# Substitutions in a minibinder against a Streptomyces acyl carrier protein

The target was an acyl carrier protein from Streptomyces.

Target sequence: MFDEMRSQMSQTPGTENGADRIPELWAEVLGAGSDPNLGFLENGGDSFRALTLSTRIHEETGVEIDFLDILESENVHALRDLLRSAADSS

Starting binder sequence: PSPEEREAREKLRRAFELLREIEERFRGNPRVRREVEELMELLEEIGASADLLEMIIRILERALERPRFAGKMERILRIIRRDIIRRAQ

Modelled complex:
């Protein structure tokens, strides 16, 4: 029984700055029924939820994404691209 | 006044300072100015909590700090006001 629980090493080392967390955090803020192909606002997002998502992303990844960029995200992939770009600014 | 009421008053003052800065910066845009005035009136009427005001302050600060959002200021203020109204429901 412990061996099965110990095999939960499912975290993928080398995930670029936690970008794989974005779909989960997006659904957490907008609701499990959200459409990943629709924009944040089209999914019923608002400025306060965008600020919450910005905070959650920073907590999980250390990356700061402006809530206004979240508000204007055209889909979940656009938000993942924002995180990769923000983390990759060098 | 209670500590909570004092905190909310302080944050309201900060929110108004930011809103006045937007109004001054966007003097040539009557739609932005109208949205600023409507948001200030709403905040006075509803007695917003310190937590809500803190979120609004953070939104306004970022909207002012990011030049790329200047062309969207009317839209941002309208969204904030609509969101406040919906939350008060």
């Amino acid at each position: 029984m412990f061996d099965e629980m110990r095999s939960q090493m499912s975290q993928t080392p080398g995930t670029e700055n936690g970008a794989d967390r974005i779909p989960e955090l997006w659904a957490e803020v907008l609701g499990a029924g959200s459409d990943p192909n629709l924009g944040f606002l089209e999914n019923g997002g608002d400025s306060f939820r965008a600020l919450t998502l910005s905070t959650r992303i920073h907590e999980e990844t250390g990356v700061e994404i402006d809530f206004l960029d979240i508000l204007e995200s055209e889909n979940v992939h656009a938000l993942r691209d924002l995180l990769r770009s923000a983390a990759d600014s060098s | 006044p209670s500590p909570e009421e004092r905190e909310a008053r302080e944050k309201l003052r900060r929110a108004f300072e930011l809103l006045r800065e937007i109004e001054e910066r966007f003097r040539g845009n009557p739609r932005v100015r109208r949205e600023v005035e409507e948001l200030m009136e709403l905040l006075e009427e509803i007695g917003a909590s310190a937590d809500l005001l803190e979120m609004i302050i953070r939104i306004l600060e970022r909207a002012l700090e990011r030049p790329r959002f200047a062309g969207k200021m009317e839209r941002i203020l309208r969204i904030i006001r609509r969101d406040i109204i919906r939350r008060a429901q």

All structures, gains, losses and neutral effects described here were computed, not measured.

## Step 1: F69A

Binder loop residue F69 rested against target L68. With alanine there, predicted affinity rose, and this design became the reference for further substitutions. A69 made no lasting contact, while binder I59 gained target L51 and binder R68 lost its salt bridge to target D69. Removing the ring may have let the binder settle differently.

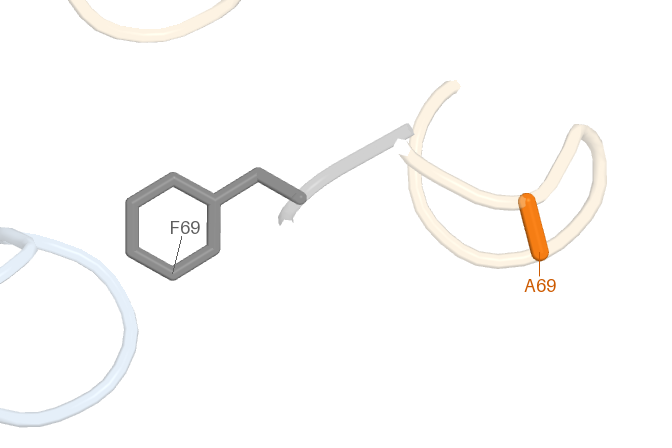
F69A with the old binder overlaid on the new pose, old side chain gray and new orange; target residues, blue in close-ups, are too distant to appear. The close-ups each come from a single predicted structure, whose polar contacts are dashed; only those that persist from model to model count as bonds in the text.

## Step 2: I59Q+I79V

Binder I59, in helix 3, touched target S47, F48, L51 and F67; binder I79, in helix 4, touched target L71. The modelled interaction became far weaker. No reliable binding arrangement emerged. Burying a polar amide and shortening a hydrophobic side chain could each have contributed.

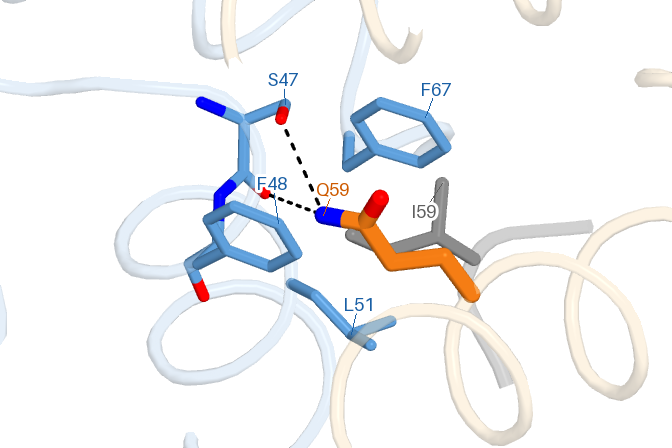
I59Q beside target S47, F48, L51 and F67.

## Step 3: R62L+D83E

Binder R62 lay against target L51 and F67, hydrogen-bonded to S54 and formed a salt bridge with E64. Binder D83 touched target D46 and F48 and hydrogen-bonded to S47, including its backbone. Predicted affinity fell sharply. The complex could not be modelled with confidence; disrupted polar contacts at either position were a possible cause.

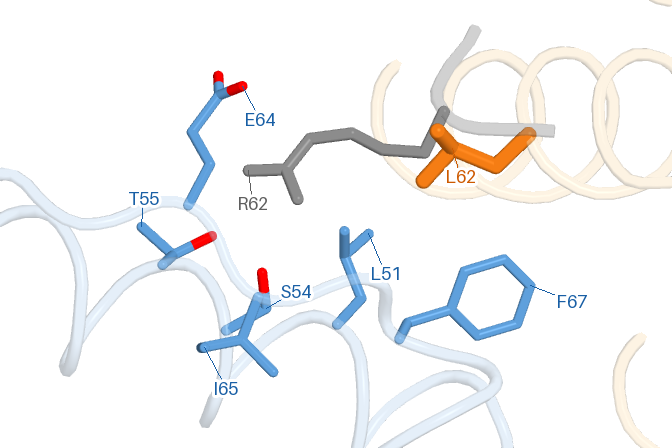
R62L with target L51, S54, E64 and F67.

## Step 4: R75E+I76V

In binder helix 4, R75 formed a salt bridge with target E72, and I76 met target L68. The pair was computed to be unfavorable. E75 kept no stable contact, and V76 only grazed L68. Charge reversal near an acidic residue, reduced hydrophobic contact, or both, probably accounted for the loss.

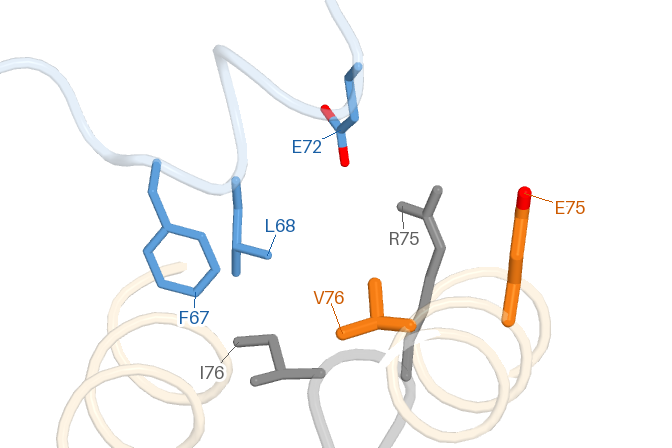
R75E+I76V near target F67, L68 and E72.

## Step 5: R62H

Binder R62, which contacted target L51, S54, E64 and F67, was replaced alone. The variant was far inferior by the score. Histidine retained L51 and F67 but lost the hydrogen bond and salt bridge, and binder R68 parted from target D66. This reference apparently depended on arginine's reach and charge.

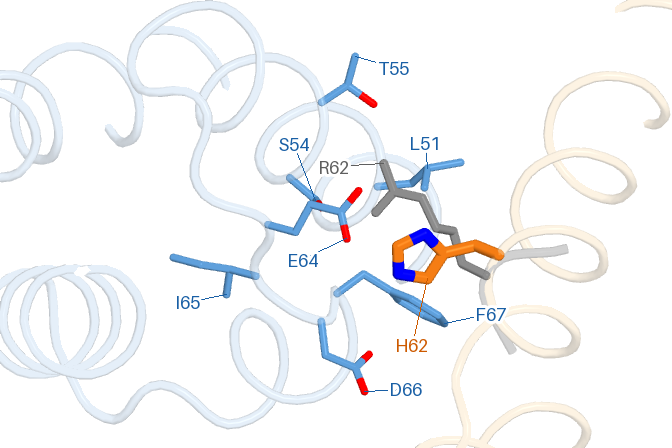
R62H facing target L51, S54, E64 and F67.

## Step 6: R68N

Binder loop residue R68 formed a salt bridge with target D66. Asparagine was predicted to be harmful. Shorter and uncharged, it found no persistent partner, suggesting that the ion pair had been useful in this design.

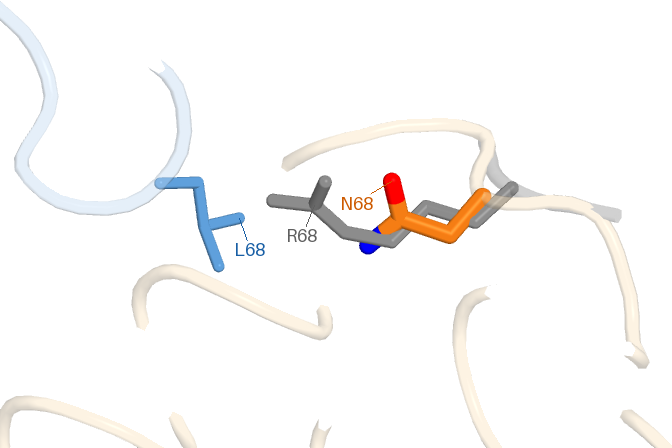
R68N near target L68, with the old binder overlaid on the new pose.

## Step 7: R62W+R75K

Binder R62 spanned target L51, S54, E64 and F67, while binder R75 paired with target E72. The modelled interaction weakened. K75 preserved its salt bridge, whereas W62 lay against target D66, F67 and L68 without arginine's polar bonds. Their loss was a plausible cause, although neither substitution was tested alone.

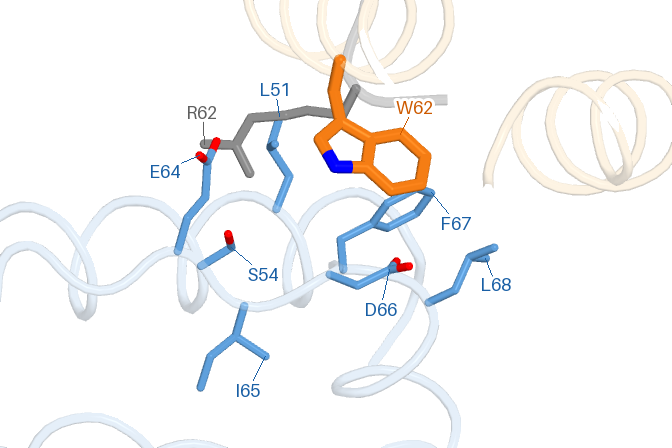
R62W among target L51, S54, E64, D66, F67 and L68.

## Step 8: E65Y

Binder E65, in helix 3, sat near the similarly charged target E64. With tyrosine, predicted affinity fell. Y65 made no consistent contact, and binder R68 lost its bridge to target D66, which may have outweighed any relief of repulsion.

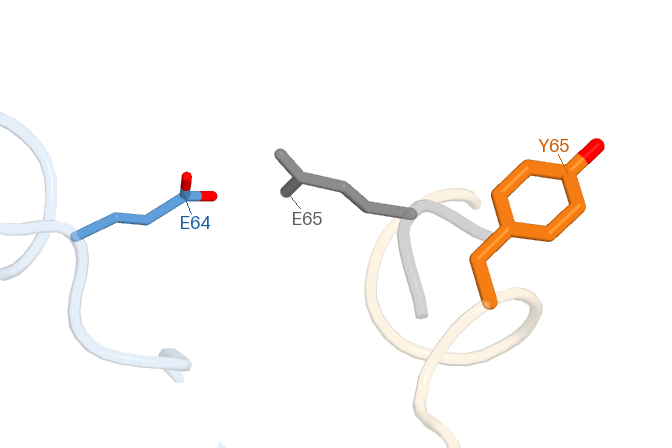
E65Y beside target E64.

## Step 9: I76Q+R87M

Binder I76 and R87, both in helix 4, touched target L68 and F48, respectively. The combination was inferior by the score. Both contacts survived and Q76 added a hydrogen bond to target D66, but binder I56 lost F48. The new bond perhaps failed to repay the cost of burying an amide, though M87 could also have been responsible.

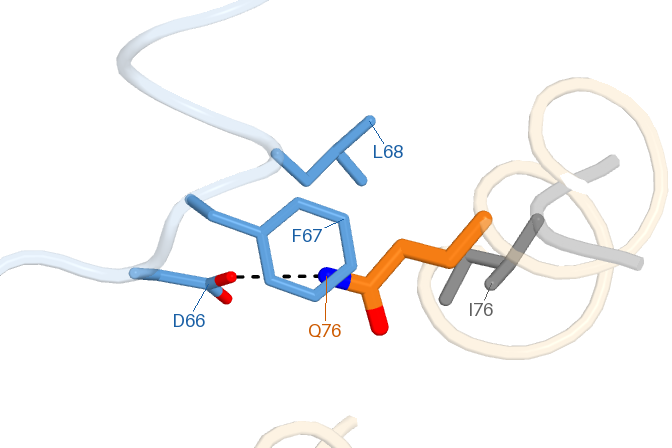
I76Q with target D66, F67 and L68.

## Step 10: I56L

Binder I56, in helix 3, leaned on target F48. Its isomer leucine was computed to be unfavorable. L56 scarcely reached the ring, and although binder I84 gained contact with F48, polar links to target S54 and D66 disappeared. Side-chain shape seemed to matter beyond hydrophobicity alone.

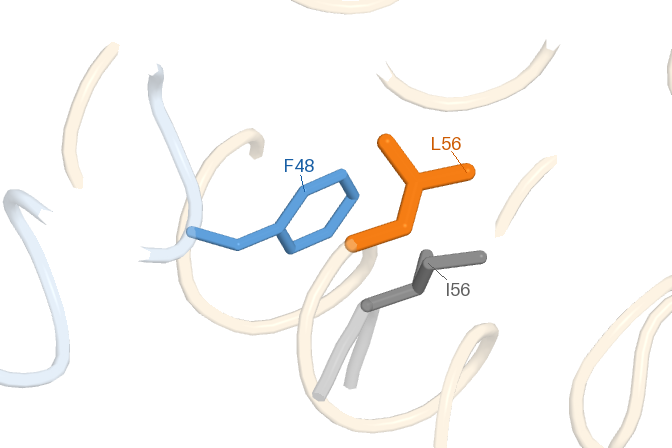
I56L beside target F48.

## Step 11: I76D

Binder I76, in contact with target L68, became aspartate. The modelled interaction grew weaker. D76 still touched L68, but binder K72 no longer did, and binder R62 lost its bridge to target E64. As with valine and glutamine, the result was consistent with a preference for a sizeable nonpolar group here.

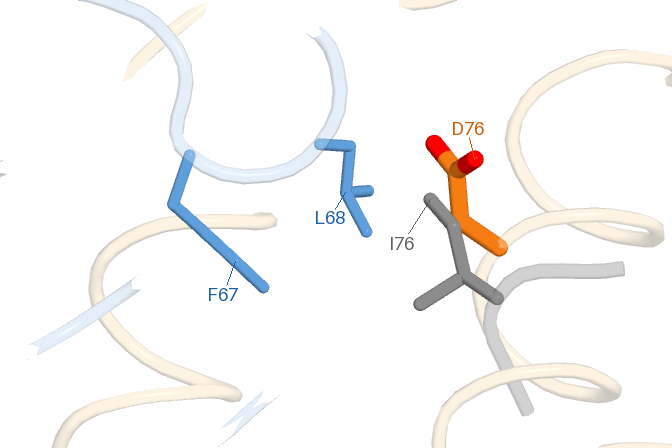
I76D near target F67 and L68.

## Step 12: R81M

Binder R81, in helix 4, had no regular partner on the target. Methionine was predicted to be harmful. M81 likewise made no lasting contact, yet polar links to target S54 and D66 were lost elsewhere. The local contacts did not explain this.

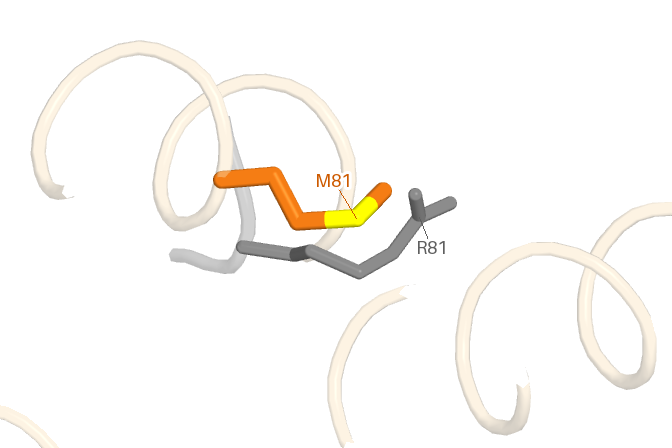
R81M, with no target residue near enough to show.

## Step 13: I80L

Binder I80, in helix 4, only brushed target S47. With leucine, predicted affinity rose greatly, and the variant became the reference. L80 reached target F48, and binder I76 gained target F67. Moving the side-chain branch outward probably improved the fit against the aromatic ring.

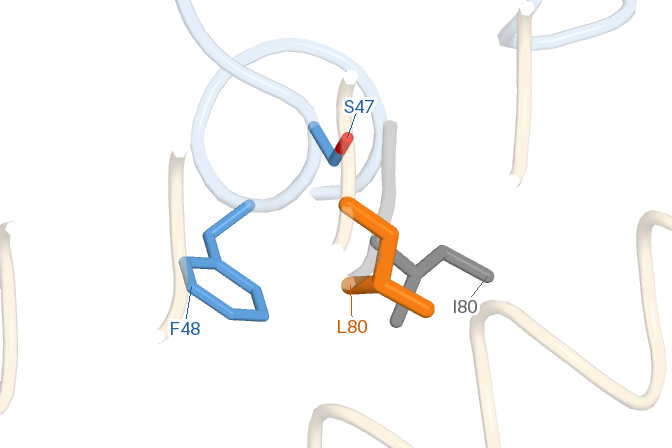
I80L with target S47 and F48.

## Step 14: R62H+A69Y

In the new reference, binder R62 touched target L51 and F67 without its earlier polar bonds, and binder A69 had no stable contact. The pair was predicted to be helpful and was carried forward.

H62 kept L51 and F67. Y69 lay across target D66, F67 and L68, hydrogen-bonding to D66 and the F67 backbone. Binder R66 and K72 gained salt bridges to target E64 and D66, respectively, while binder R68 lost its bridge to D66. Histidine, damaging in step 5, may have been tolerated because arginine's polar bonds were already gone, or because tyrosine compensated.

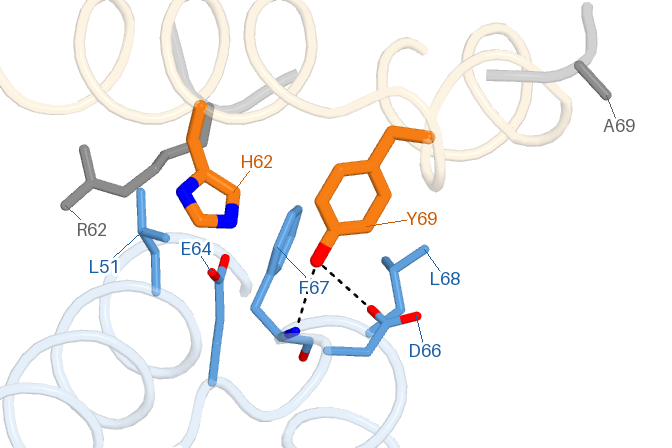
R62H+A69Y with target L51, E64, D66, F67 and L68, the old binder overlaid on the new pose.

## Step 15: I84V

Binder I84, in helix 4, made marginal contact with target F48. Valine left predicted affinity essentially unchanged and was not adopted. Its contact was equally faint, suggesting a peripheral position.

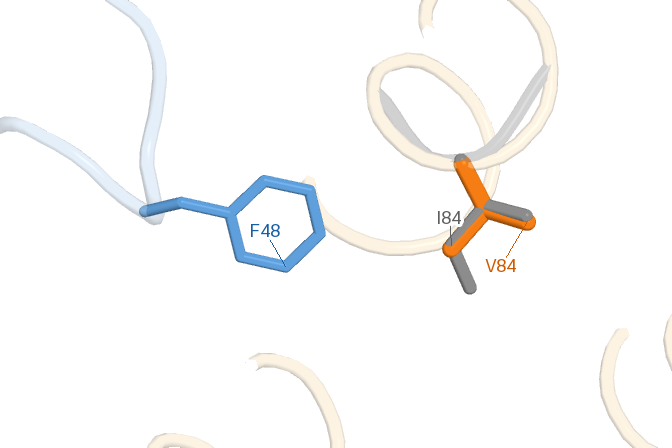
I84V near target F48.

## Step 16: L80F+R87I

Binder L80 and R87 both touched target F48; R87 also bridged to target D46 and lay near the positive R49. The modelled interaction became much weaker. Both new residues met F48, but the bridge vanished, binder L52 lost F48, and binder Y69 lost its hydrogen bond to target D66. Crowding by phenylalanine or the missing charge could have been responsible.

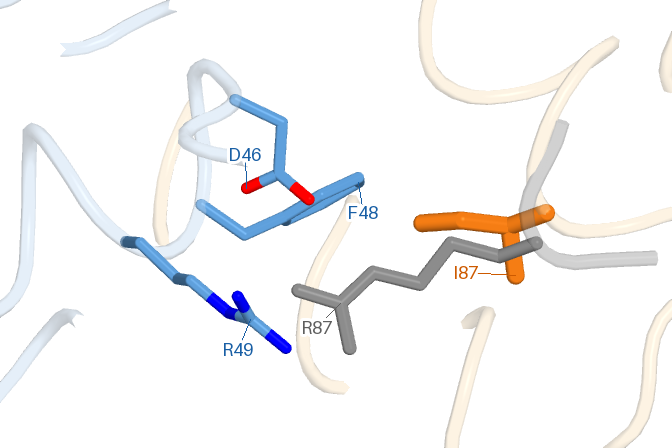
R87I beside target D46, F48 and R49.

## Step 17: R68K

Binder R68 now only skimmed target E64, I65 and D66. Lysine was predicted to be harmless, and the reference stood. K68 remained loosely associated, while binder Y69 lost its bond to the target backbone and binder R75 lost target L68. With its salt bridge already gone, position 68 probably mattered little.

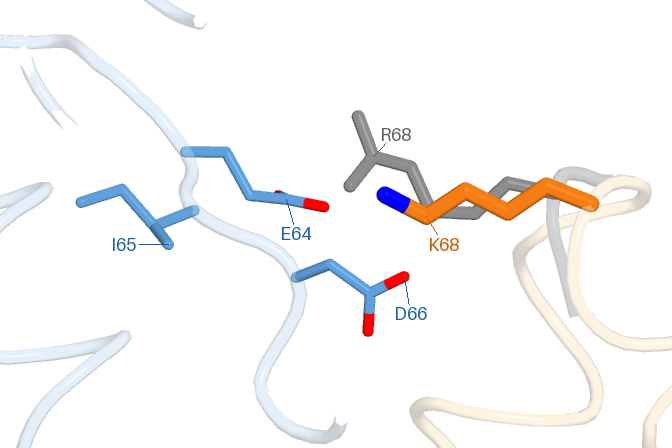
R68K near target E64, I65 and D66.

## Step 18: F16L

Binder F16, in helix 1, had no sustained target contact. Leucine was computed to be neutral and was not retained. It too made none, as expected away from the binding face.

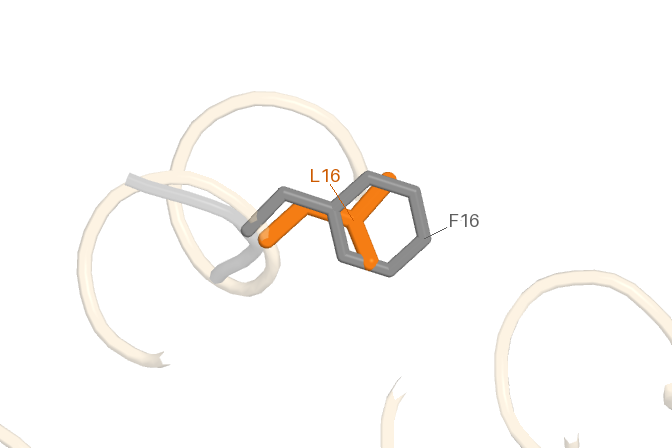
F16L, with no target residue within drawing distance.

## The resulting design

The best design was that of step 14, which differed from the start by R62H+F69Y+I80L. It was far superior to the starting binder by the score, and its interface was predicted with confidence.

Final binder sequence: PSPEEREAREKLRRAFELLREIEERFRGNPRVRREVEELMELLEEIGASADLLEMIIRILEHALERPRYAGKMERILRILRRDIIRRAQ

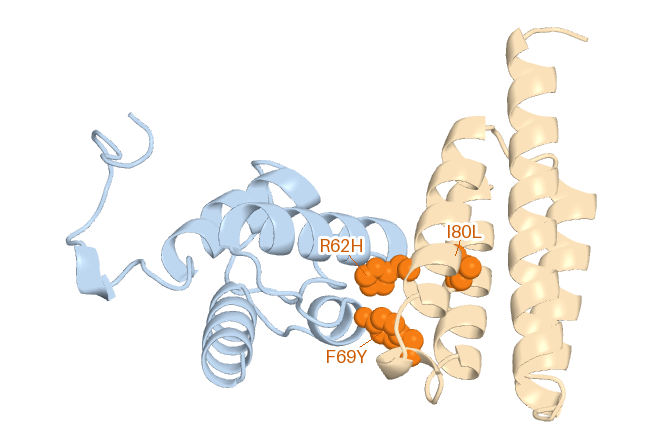
The whole final complex, target pale blue and binder pale orange, with side chains that differ from the start as orange spheres.

## What the target wanted from a binder

The predictions favored closely fitted hydrophobic side chains on binder helices 3 and 4. Binder L52, M55, I56, I59 and L80 surrounded target F48, with isoleucine preferred at 56 and leucine at 80. Binder I59, H62, I76 and I79 covered the surface formed by target L51, F67, L68 and L71.

Around this core, the favored design placed binder R66, K72, R75 and R87 opposite target E64, D66, E72 and D46, respectively. Binder D83 hydrogen-bonded to target S47, and binder Y69, introduced together with H62, combined ring contact with hydrogen bonds to target D66 and F67. Binder positions 16 and 84 tolerated conservative substitutions, as did 68 in the final setting.

The predictions disfavored variants with polar or smaller residues at binder positions 59, 76 and 79, an acidic residue at 75, or phenylalanine at 80 combined with an uncharged 87, although most of that evidence came from paired substitutions. They also argued against removing an arginine while it held a salt bridge to the target.